Side-chain replacements in a minibinder against a GIY-YIG nuclease family protein

The target is a GIY-YIG nuclease family protein from Chloroflexota, or possibly one domain of it, with the sequence: MSEYFCYIIECADGTLYTGITNDPGRRLREHELGRGARYTRSRRPLHLAYVEEQPNLKSAMARERAIKALSRERKLALISTQPMGEPAKIVSEETDDRISQNRMDR

The binding site spans several target strands and the neighboring helices and loops. The starting design is a 92-residue minibinder with the sequence: ERSIYYHKLLYDAMVQLLTSKLSKMVTLIQMDIIINRFKRRLDAAKTEADREELTEVIRLAKFYKSEYEKAPSAKEVLKIVDKEFAKQKAKA

Computed backbone of the complex, before any changes:
């Protein structure tokens, strides 16, 4: 069983936040309590939109970087690969997502 | 006329999820994601018919999650999913 996950959160403004964790439920709660990241604190309520397992931390970190590098359109496509993976509402183009996520902690 | 649009969405999602190679923990997390997506659709619903169907679909999704938490195989929960969807089709 994997102990590491890459995840995408959909924020209230429709933007997407990417991170890694060993417990997606706890991490989402931390974000909702304003203890997760500056980016998500001001954009609550939040919804977990995507999760995938990774076999180890190194792989999770590499995958996180790869997901963060995706355009918004490509992130939405990734989300749609999950059961009932609906795209998040589009609020801004990929530049805003990339800039914002580069400021986010993990 | 009675729509089963959201029941079909739940059915397809559960079949895809329970036939995947995901771990039980990830599968349960995915069920929560599915439930939350239906809740968001309920919040945005514009007709009473959609609200009624979405309310039932959310209850059913939570039921499937509860059944899977009891440690039966994904195959056992798939049987339940198939049975429940057949009931909904019969009512349509």
């Amino acid at each position: 069983m994997s102990e590491y996950f890459c995840y995408i959160i959909e924020c209230a403004d429709g933007t997407l936040y990417t991170g890694i964790t060993n417990d997606p439920g706890r991490r989402l709660r931390e974000h909702e309590l304003g203890r997760g990241a500056r980016y998500t604190r001001s954009r609550r309520p939040l919804h977990l939109a995507y999760v995938e397992e990774q076999p180890n931390l190194k792989s999770a970190m590499a995958r996180e970087r790869a997901i963060k590098a995706l355009s918004r359109e490509r992130k939405l496509a990734l989300i749609s690969t999950q059961p009932m993976g609906e795209p998040a509402k589009i609020v801004s183009e990929e530049t805003d997502d990339r800039i914002s996520q580069n400021r986010m902690d993990r | 006329e009675r729509s089963i649009y959201y029941h079909k969405l739940l059915y397809d999602a559960m079949v895809q999820l329970l036939t995947s190679k995901l771990s039980k923990m990830v599968t349960l997390i995915q069920m929560d994601i599915i439930i939350n997506r239906f809740k968001r659709r309920l919040d945005a619903a514009k007709t009473e018919a959609d609200r009624e169907e979405l309310t039932e679909v959310i209850r059913l999704a939570k039921f499937y999650k509860s059944e899977y938490e009891k440690a039966p195989s994904a195959k056992e929960v798939l049987k339940i999913v198939d049975k429940e969807f057949a009931k909904q089709k019969a009512k349509a």

On the target, the strands present nonpolar F5, L48 and V51 among polar E10, H47 and E53, a helix contributes P24, and a loop supplies Q82, P83 and M84. The binder meets this surface mainly through its second helix, with further contacts from its first helix and the connecting loop. All structures and binding outcomes described here come from computational prediction rather than measurement. Each trial modifies the best design so far, called the parent sequence, and is compared with it.

Trial 1 makes the replacement F38Y in the second helix, and the variant is expected to bind less avidly than the parent sequence. Binder F38 rests against target M84, whereas the tyrosine variant cannot be placed reliably on the target. The added hydroxyl may be poorly suited to a nonpolar contact with methionine, and F38 is kept.

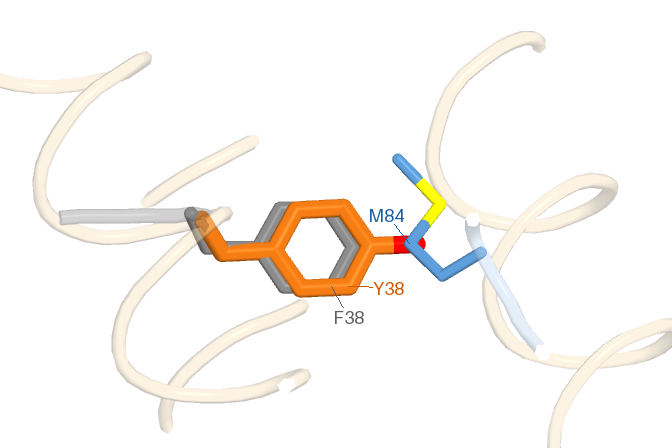
F38Y beside target M84, with the old side chain in gray, the new one in orange and target residues in blue. Dashes in these pictures mark polar contacts in a single prediction; the text goes by what most predictions agree on, which may be fewer bonds.

Trial 2 introduces R41L in the same helix, and of the two sequences the variant is by far the better predicted binder. R41 lies against target M84 and forms a salt bridge with target E86, while L41 only grazes M84. Binder L17 also loses its contact with target P83. These contacts do not explain the gain, although a compact, helix-favoring leucine may be easier to accommodate here than a long, charged arginine. R41L is carried forward.

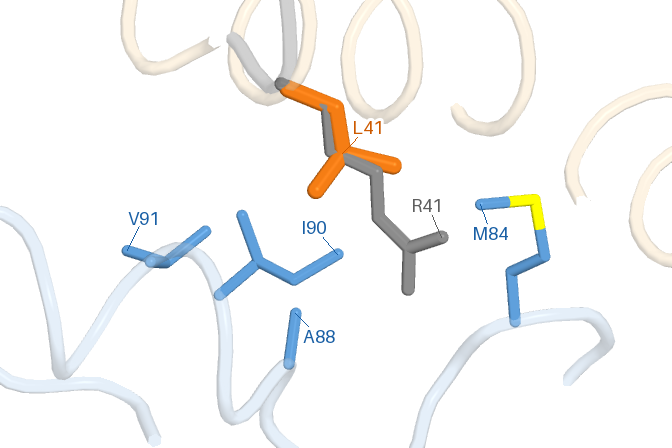
R41L with target M84, A88, I90 and V91, the old binder superimposed on the new pose.

In trial 3, the second-helix replacement Q30M is predicted to be highly detrimental to binding. Q30 touches target V51 and hydrogen bonds to target Q82, and no dependable binding arrangement emerges with methionine. The two side chains are similar in length, so loss of the hydrogen-bonding amide is a plausible cause. Q30 is retained.

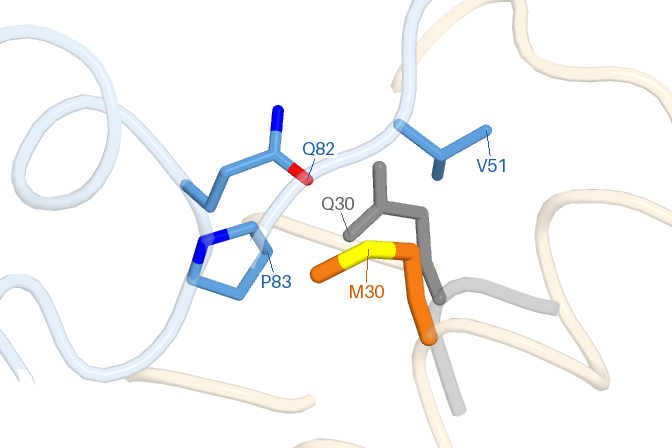
Q30M with target V51, Q82 and P83.

With V26L in trial 4, computed binding comes out stronger than for the parent sequence. Near the start of the second helix, V26 contacts target F5 and E53. Leucine keeps both and also reaches target V51, while the binder shifts and its Q30 stops packing against V51. The longer nonpolar side chain probably covers this strand surface more fully, and leucine generally suits a helix better than valine does. V26L joins the parent sequence.

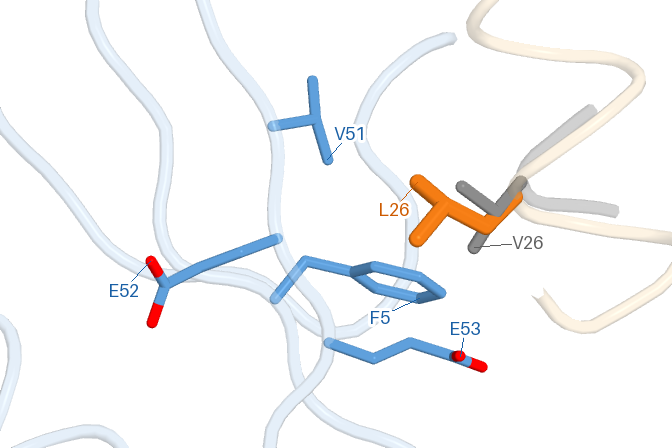
V26L with target F5, V51, E52 and E53.

Trial 5 tests Y5K in the first helix, and the predicted verdict is neutral for binding. Neither tyrosine nor lysine makes a persistent contact with the target, which is consistent with tolerance of so different a side chain. Binder L9 and A13 gain contacts with target M84 without evident benefit, and the parent sequence is unchanged.

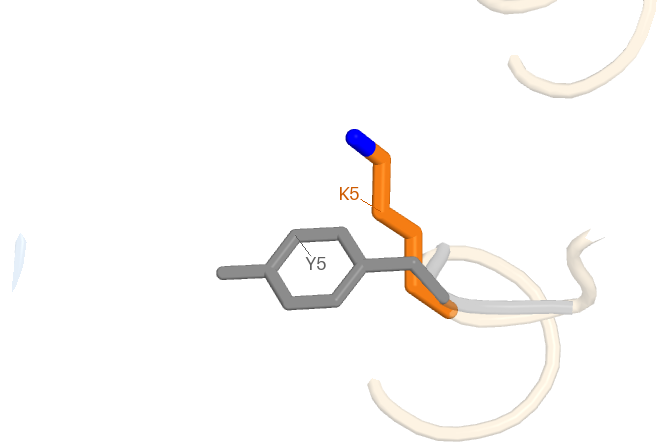
Y5K, with no target residue near enough to be drawn.

Trial 6 combines L26H and F38Y, and judged against the parent sequence, the variant's modelled hold on the target is far looser. In the parent, L26 covers target F5, V51 and E53 and F38 meets target M84, but the variant has no well-defined placement. Both replacements add polarity at packing positions. F38Y was unfavorable alone in an earlier parent, so the share due to histidine is uncertain. Neither is kept.

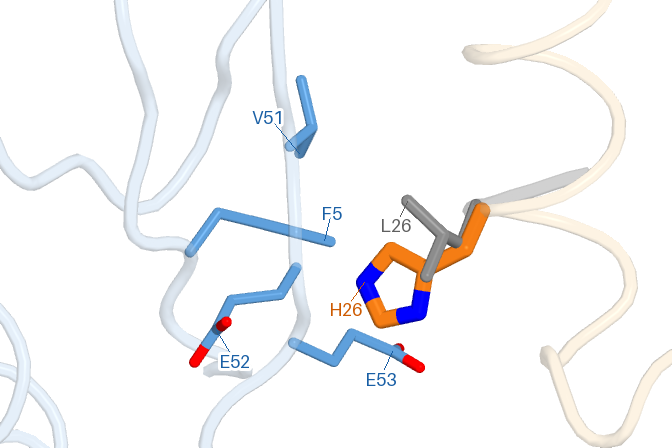
L26H with target F5, V51, E52 and E53, the variant superimposed on the earlier design's pose.

The binder with R37N, in trial 7, is expected to bind far less avidly than the parent sequence. From the second helix, R37 hydrogen bonds to the target backbone at A49 and M84 and also lies against M84. The asparagine variant yields no trustworthy model of the complex. Asparagine can donate hydrogen bonds, but it is probably too short to bridge strand and loop as arginine does. R37 stays.

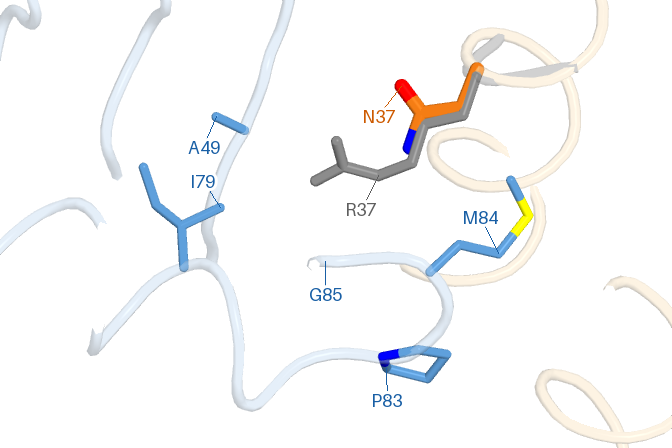
R37N with target A49, I79, P83, M84 and G85, the variant superimposed on the earlier design's pose.

Trial 8 compares I33R with the parent sequence, and the parent is much the better predicted binder. I33, midway along the second helix, sits against target L48, and with arginine the binder's position becomes uncertain. A large charged group is likely to be costly to bury at this hydrophobic contact, and the replacement is dropped.

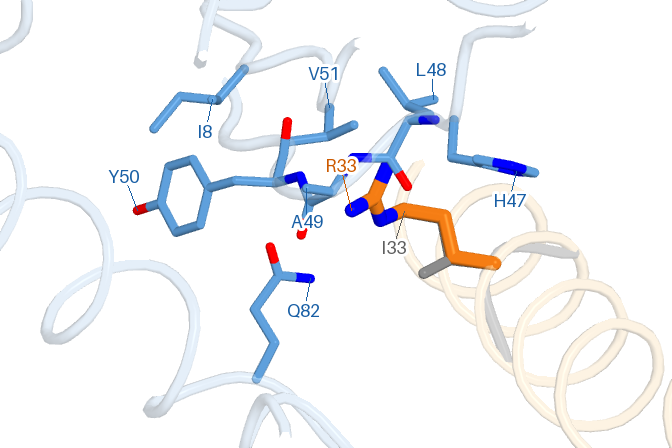
I33R with target I8, H47, L48, A49, Y50, V51 and Q82, the variant superimposed on the earlier design's pose.

Applied to the binder's connecting loop in trial 9, S23D is predicted to be strongly detrimental to binding. S23 hydrogen bonds to target E53, while the aspartate variant finds no reliable placement. The likely reason is that a hydroxyl donor gives way to a negative charge, which would repel the glutamate. S23 is retained.

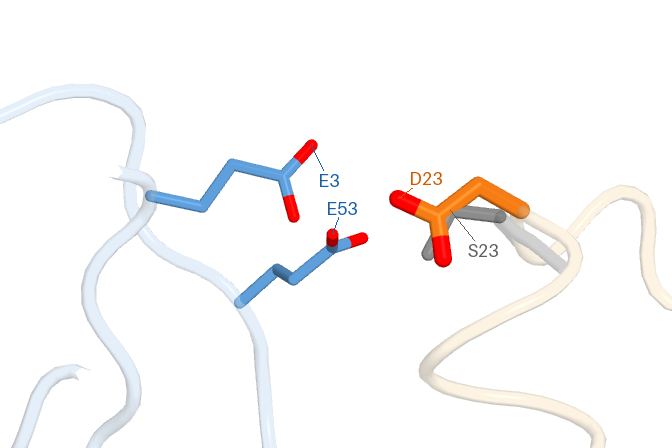
S23D with target E3 and E53, the variant superimposed on the earlier design's pose.

With R40G in trial 10, modelled binding comes out far weaker than for the parent sequence. R40 forms a salt bridge with target E10 and leans on target H47, whereas glycine maintains no contact. The loss probably reflects these missing interactions, and glycine's flexibility may also destabilize the second helix. The parent keeps R40.

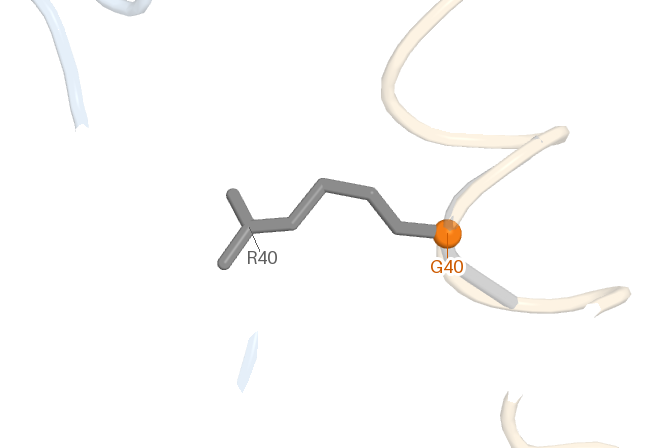
R40G, the old binder superimposed on the new pose, with no target residue near enough to be drawn.

Trial 11 tests F38V, and the computed verdict is strongly destabilizing for binding. Valine still touches target M84, but the binder shifts. Binder A13 gains a contact with M84, and binder R40 a hydrogen bond to target H47. Meanwhile, binder Q16 loses its hydrogen bond to the target T81 backbone, and binder S23 and L26 lose their interactions with target E53. Together with F38Y, this suggests that position 38 needs both the bulk and the nonpolar character of phenylalanine, which is kept.

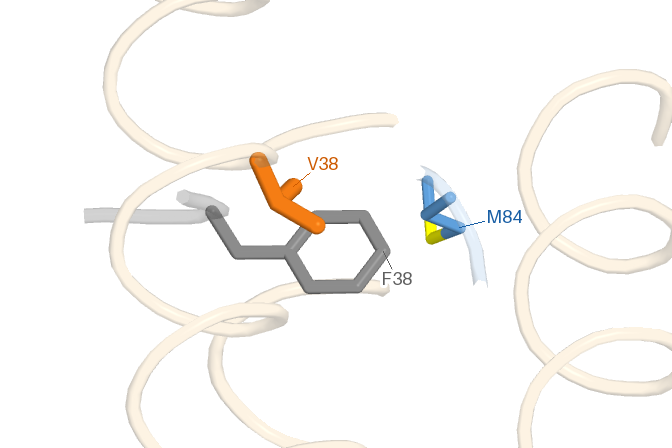
F38V with target M84.

Trial 12 places Q16E in the first helix, and the variant's predicted hold on the target is much looser than the parent's. Glutamate preserves the contact with target P83 but loses the hydrogen bond to the target T81 backbone, presumably because it lacks glutamine's donor group. Binder R37 also loses its hydrogen bonds to the target backbone at A49 and M84. New contacts from binder I33 to target Y50 and from binder I34 to target M84 apparently do not compensate, and Q16 stays.

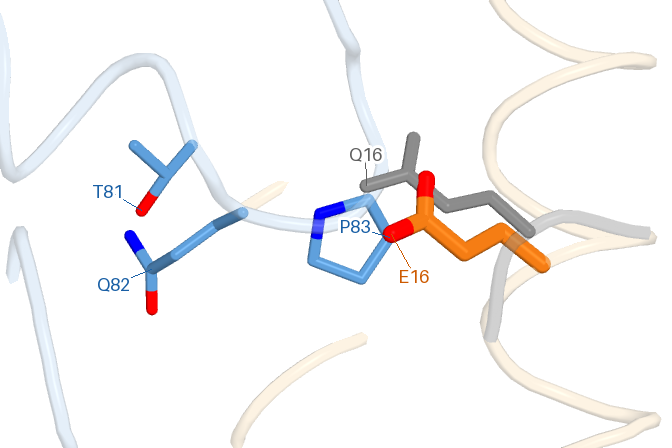
Q16E with target T81, Q82 and P83.

In trial 13, the binder with the loop replacement L22Q is expected to bind more avidly than the parent sequence. L22 has no lasting target contact, and Q22 only brushes target E53. Elsewhere, binder R37 gains a contact with target G85, and binder Q30 loses its hydrogen bond to the target V51 backbone. The contacts offer no clear explanation, though a polar residue may suit this loop position better. L22Q is carried forward.

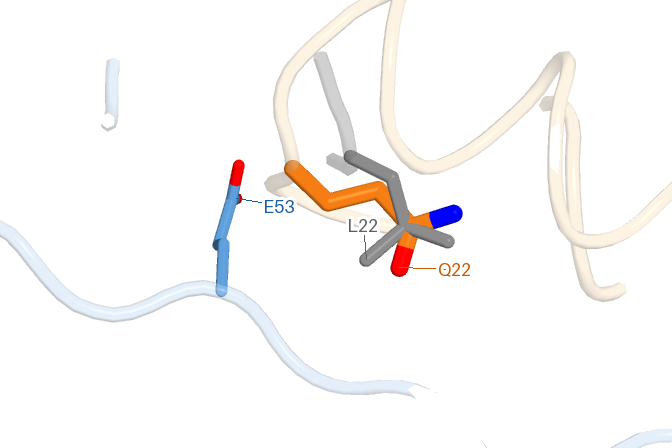
L22Q with target E53.

Trial 14 introduces L26Q, and of the two sequences the parent is the better predicted binder. L26 now lies across target F5, V51, E52 and E53. Glutamine exchanges that packing for hydrogen bonds to the backbone of V51 and E53, and binder I34 loses contact with target P83. Nonpolar coverage appears to be worth more here than hydrogen bonding, a reading that also fits the valine and histidine variants. L26 is retained.

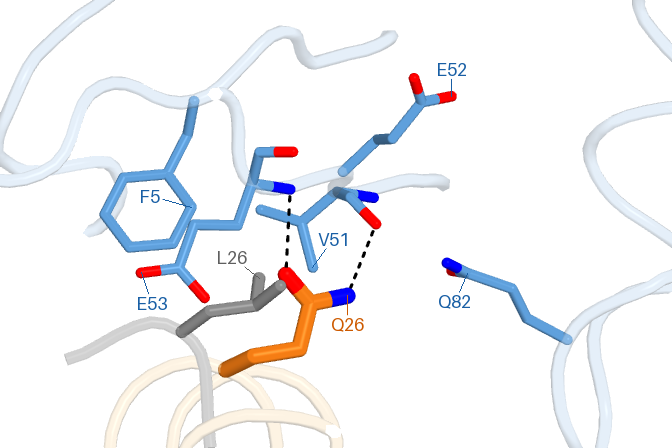
L26Q with target F5, V51, E52, E53 and Q82.

Applied together in trial 15, Y5K and I29L are predicted to be beneficial for binding. Binder position 5 still makes no persistent contact. In the second helix, I29 touches target F5, P24 and V51, and leucine adds target L48. The binder shifts, bringing its M25 against target P24 and its I33 against target A49, while its R37 trades a backbone hydrogen bond at target A49 for one at target I79. Contacts from binder L26 to target F5 and from binder R40 to target H47 are lost. Because Y5K alone was neutral in an earlier parent, a better fit of leucine is the likelier cause, although I29L is not tested alone. Both replacements are carried forward.

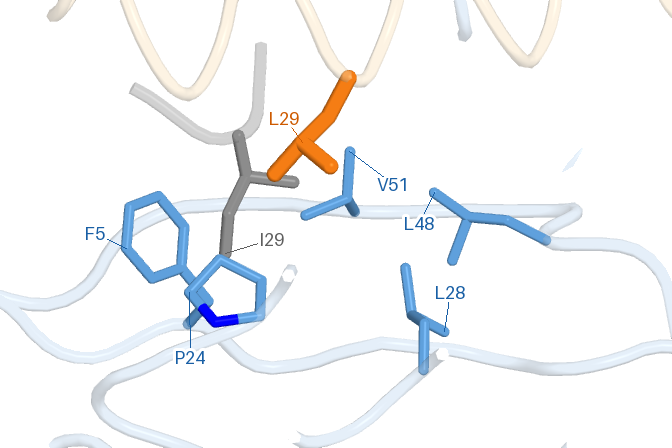
I29L with target F5, P24, L28, L48 and V51.

With N36L and R37L in the second helix in trial 16, computed binding comes out weaker than for the parent sequence. The leucines preserve the respective contacts with target H47 and M84, but the hydrogen bonds from R37 to the target backbone at I79 and P83 disappear. That loss is a plausible cause and agrees with R37N, although the two replacements cannot be separated here. Neither is kept.

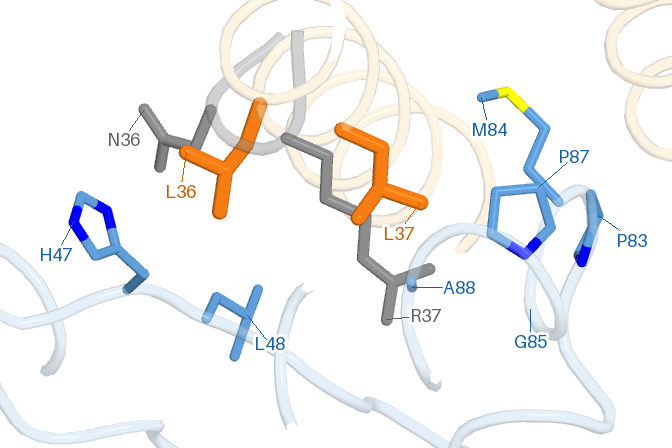
N36L and R37L with target H47, L48, P83, M84, G85, P87 and A88.

Trial 17 tests A13S in the first helix, and the predicted verdict is neutral for binding. Alanine and serine both make only glancing contact with target M84, so the added hydroxyl seems to have little to gain or disturb. The parent sequence is unchanged.

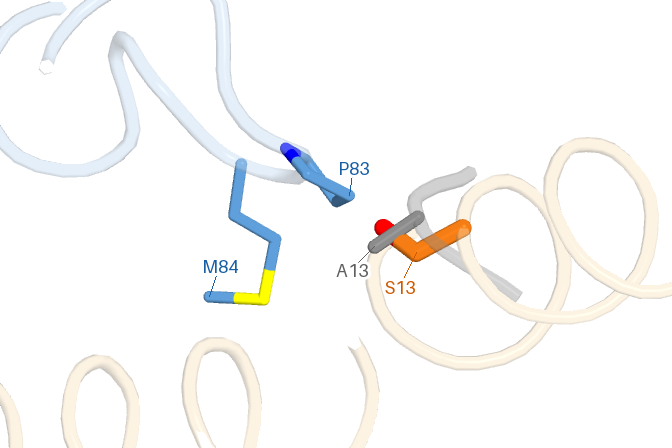
A13S with target P83 and M84.

The best design overall is the variant from trial 15, which carries Y5K, L22Q, V26L, I29L and R41L. It is predicted to bind far better than the starting design, and its interface is modelled with confidence. Its sequence is: ERSIKYHKLLYDAMVQLLTSKQSKMLTLLQMDIIINRFKRLLDAAKTEADREELTEVIRLAKFYKSEYEKAPSAKEVLKIVDKEFAKQKAKA

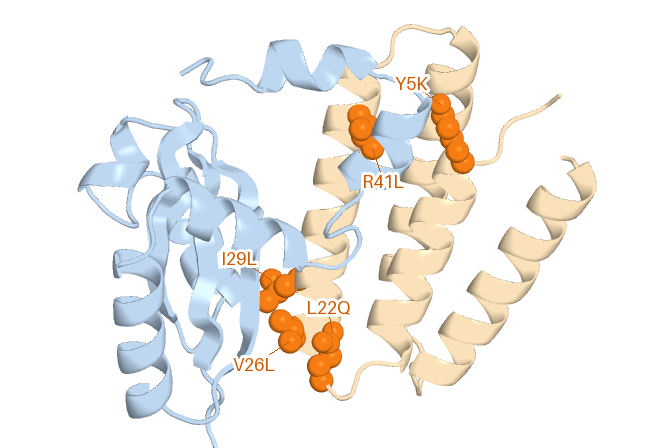
The whole final complex, with the target in pale blue, the binder in pale orange and side chains that differ from the start as orange spheres.

Against this target, the predictions favor a helix with a nonpolar face laid across the strands and the adjoining loop. On the binder, leucines at 26 and 29 together cover target F5, P24, L48 and V51 to E53, isoleucine at 33 covers target L48 to Y50, and phenylalanine at 38 meets target M84. Leucine is preferred to arginine at binder position 41, where it touches target V91 in the final model, and glutamine to leucine at 22, for reasons the contacts leave open. Around this face, the predictions favor hydrogen-bond donors on the binder: S23 for target E53, R37 for the target backbone, R40 for a salt bridge with target E10, and glutamine at 16 and 30, although the hydrogen bonds of these two glutamines are absent from the final model.

Binder positions 5 and 13 tolerate the replacements tried. The predictions disfavor polar or charged groups at 26, 33 and 38, a smaller side chain at 38, acidic residues at 16 and 23, methionine at 30, and shorter residues in place of the arginines at 37 and 40.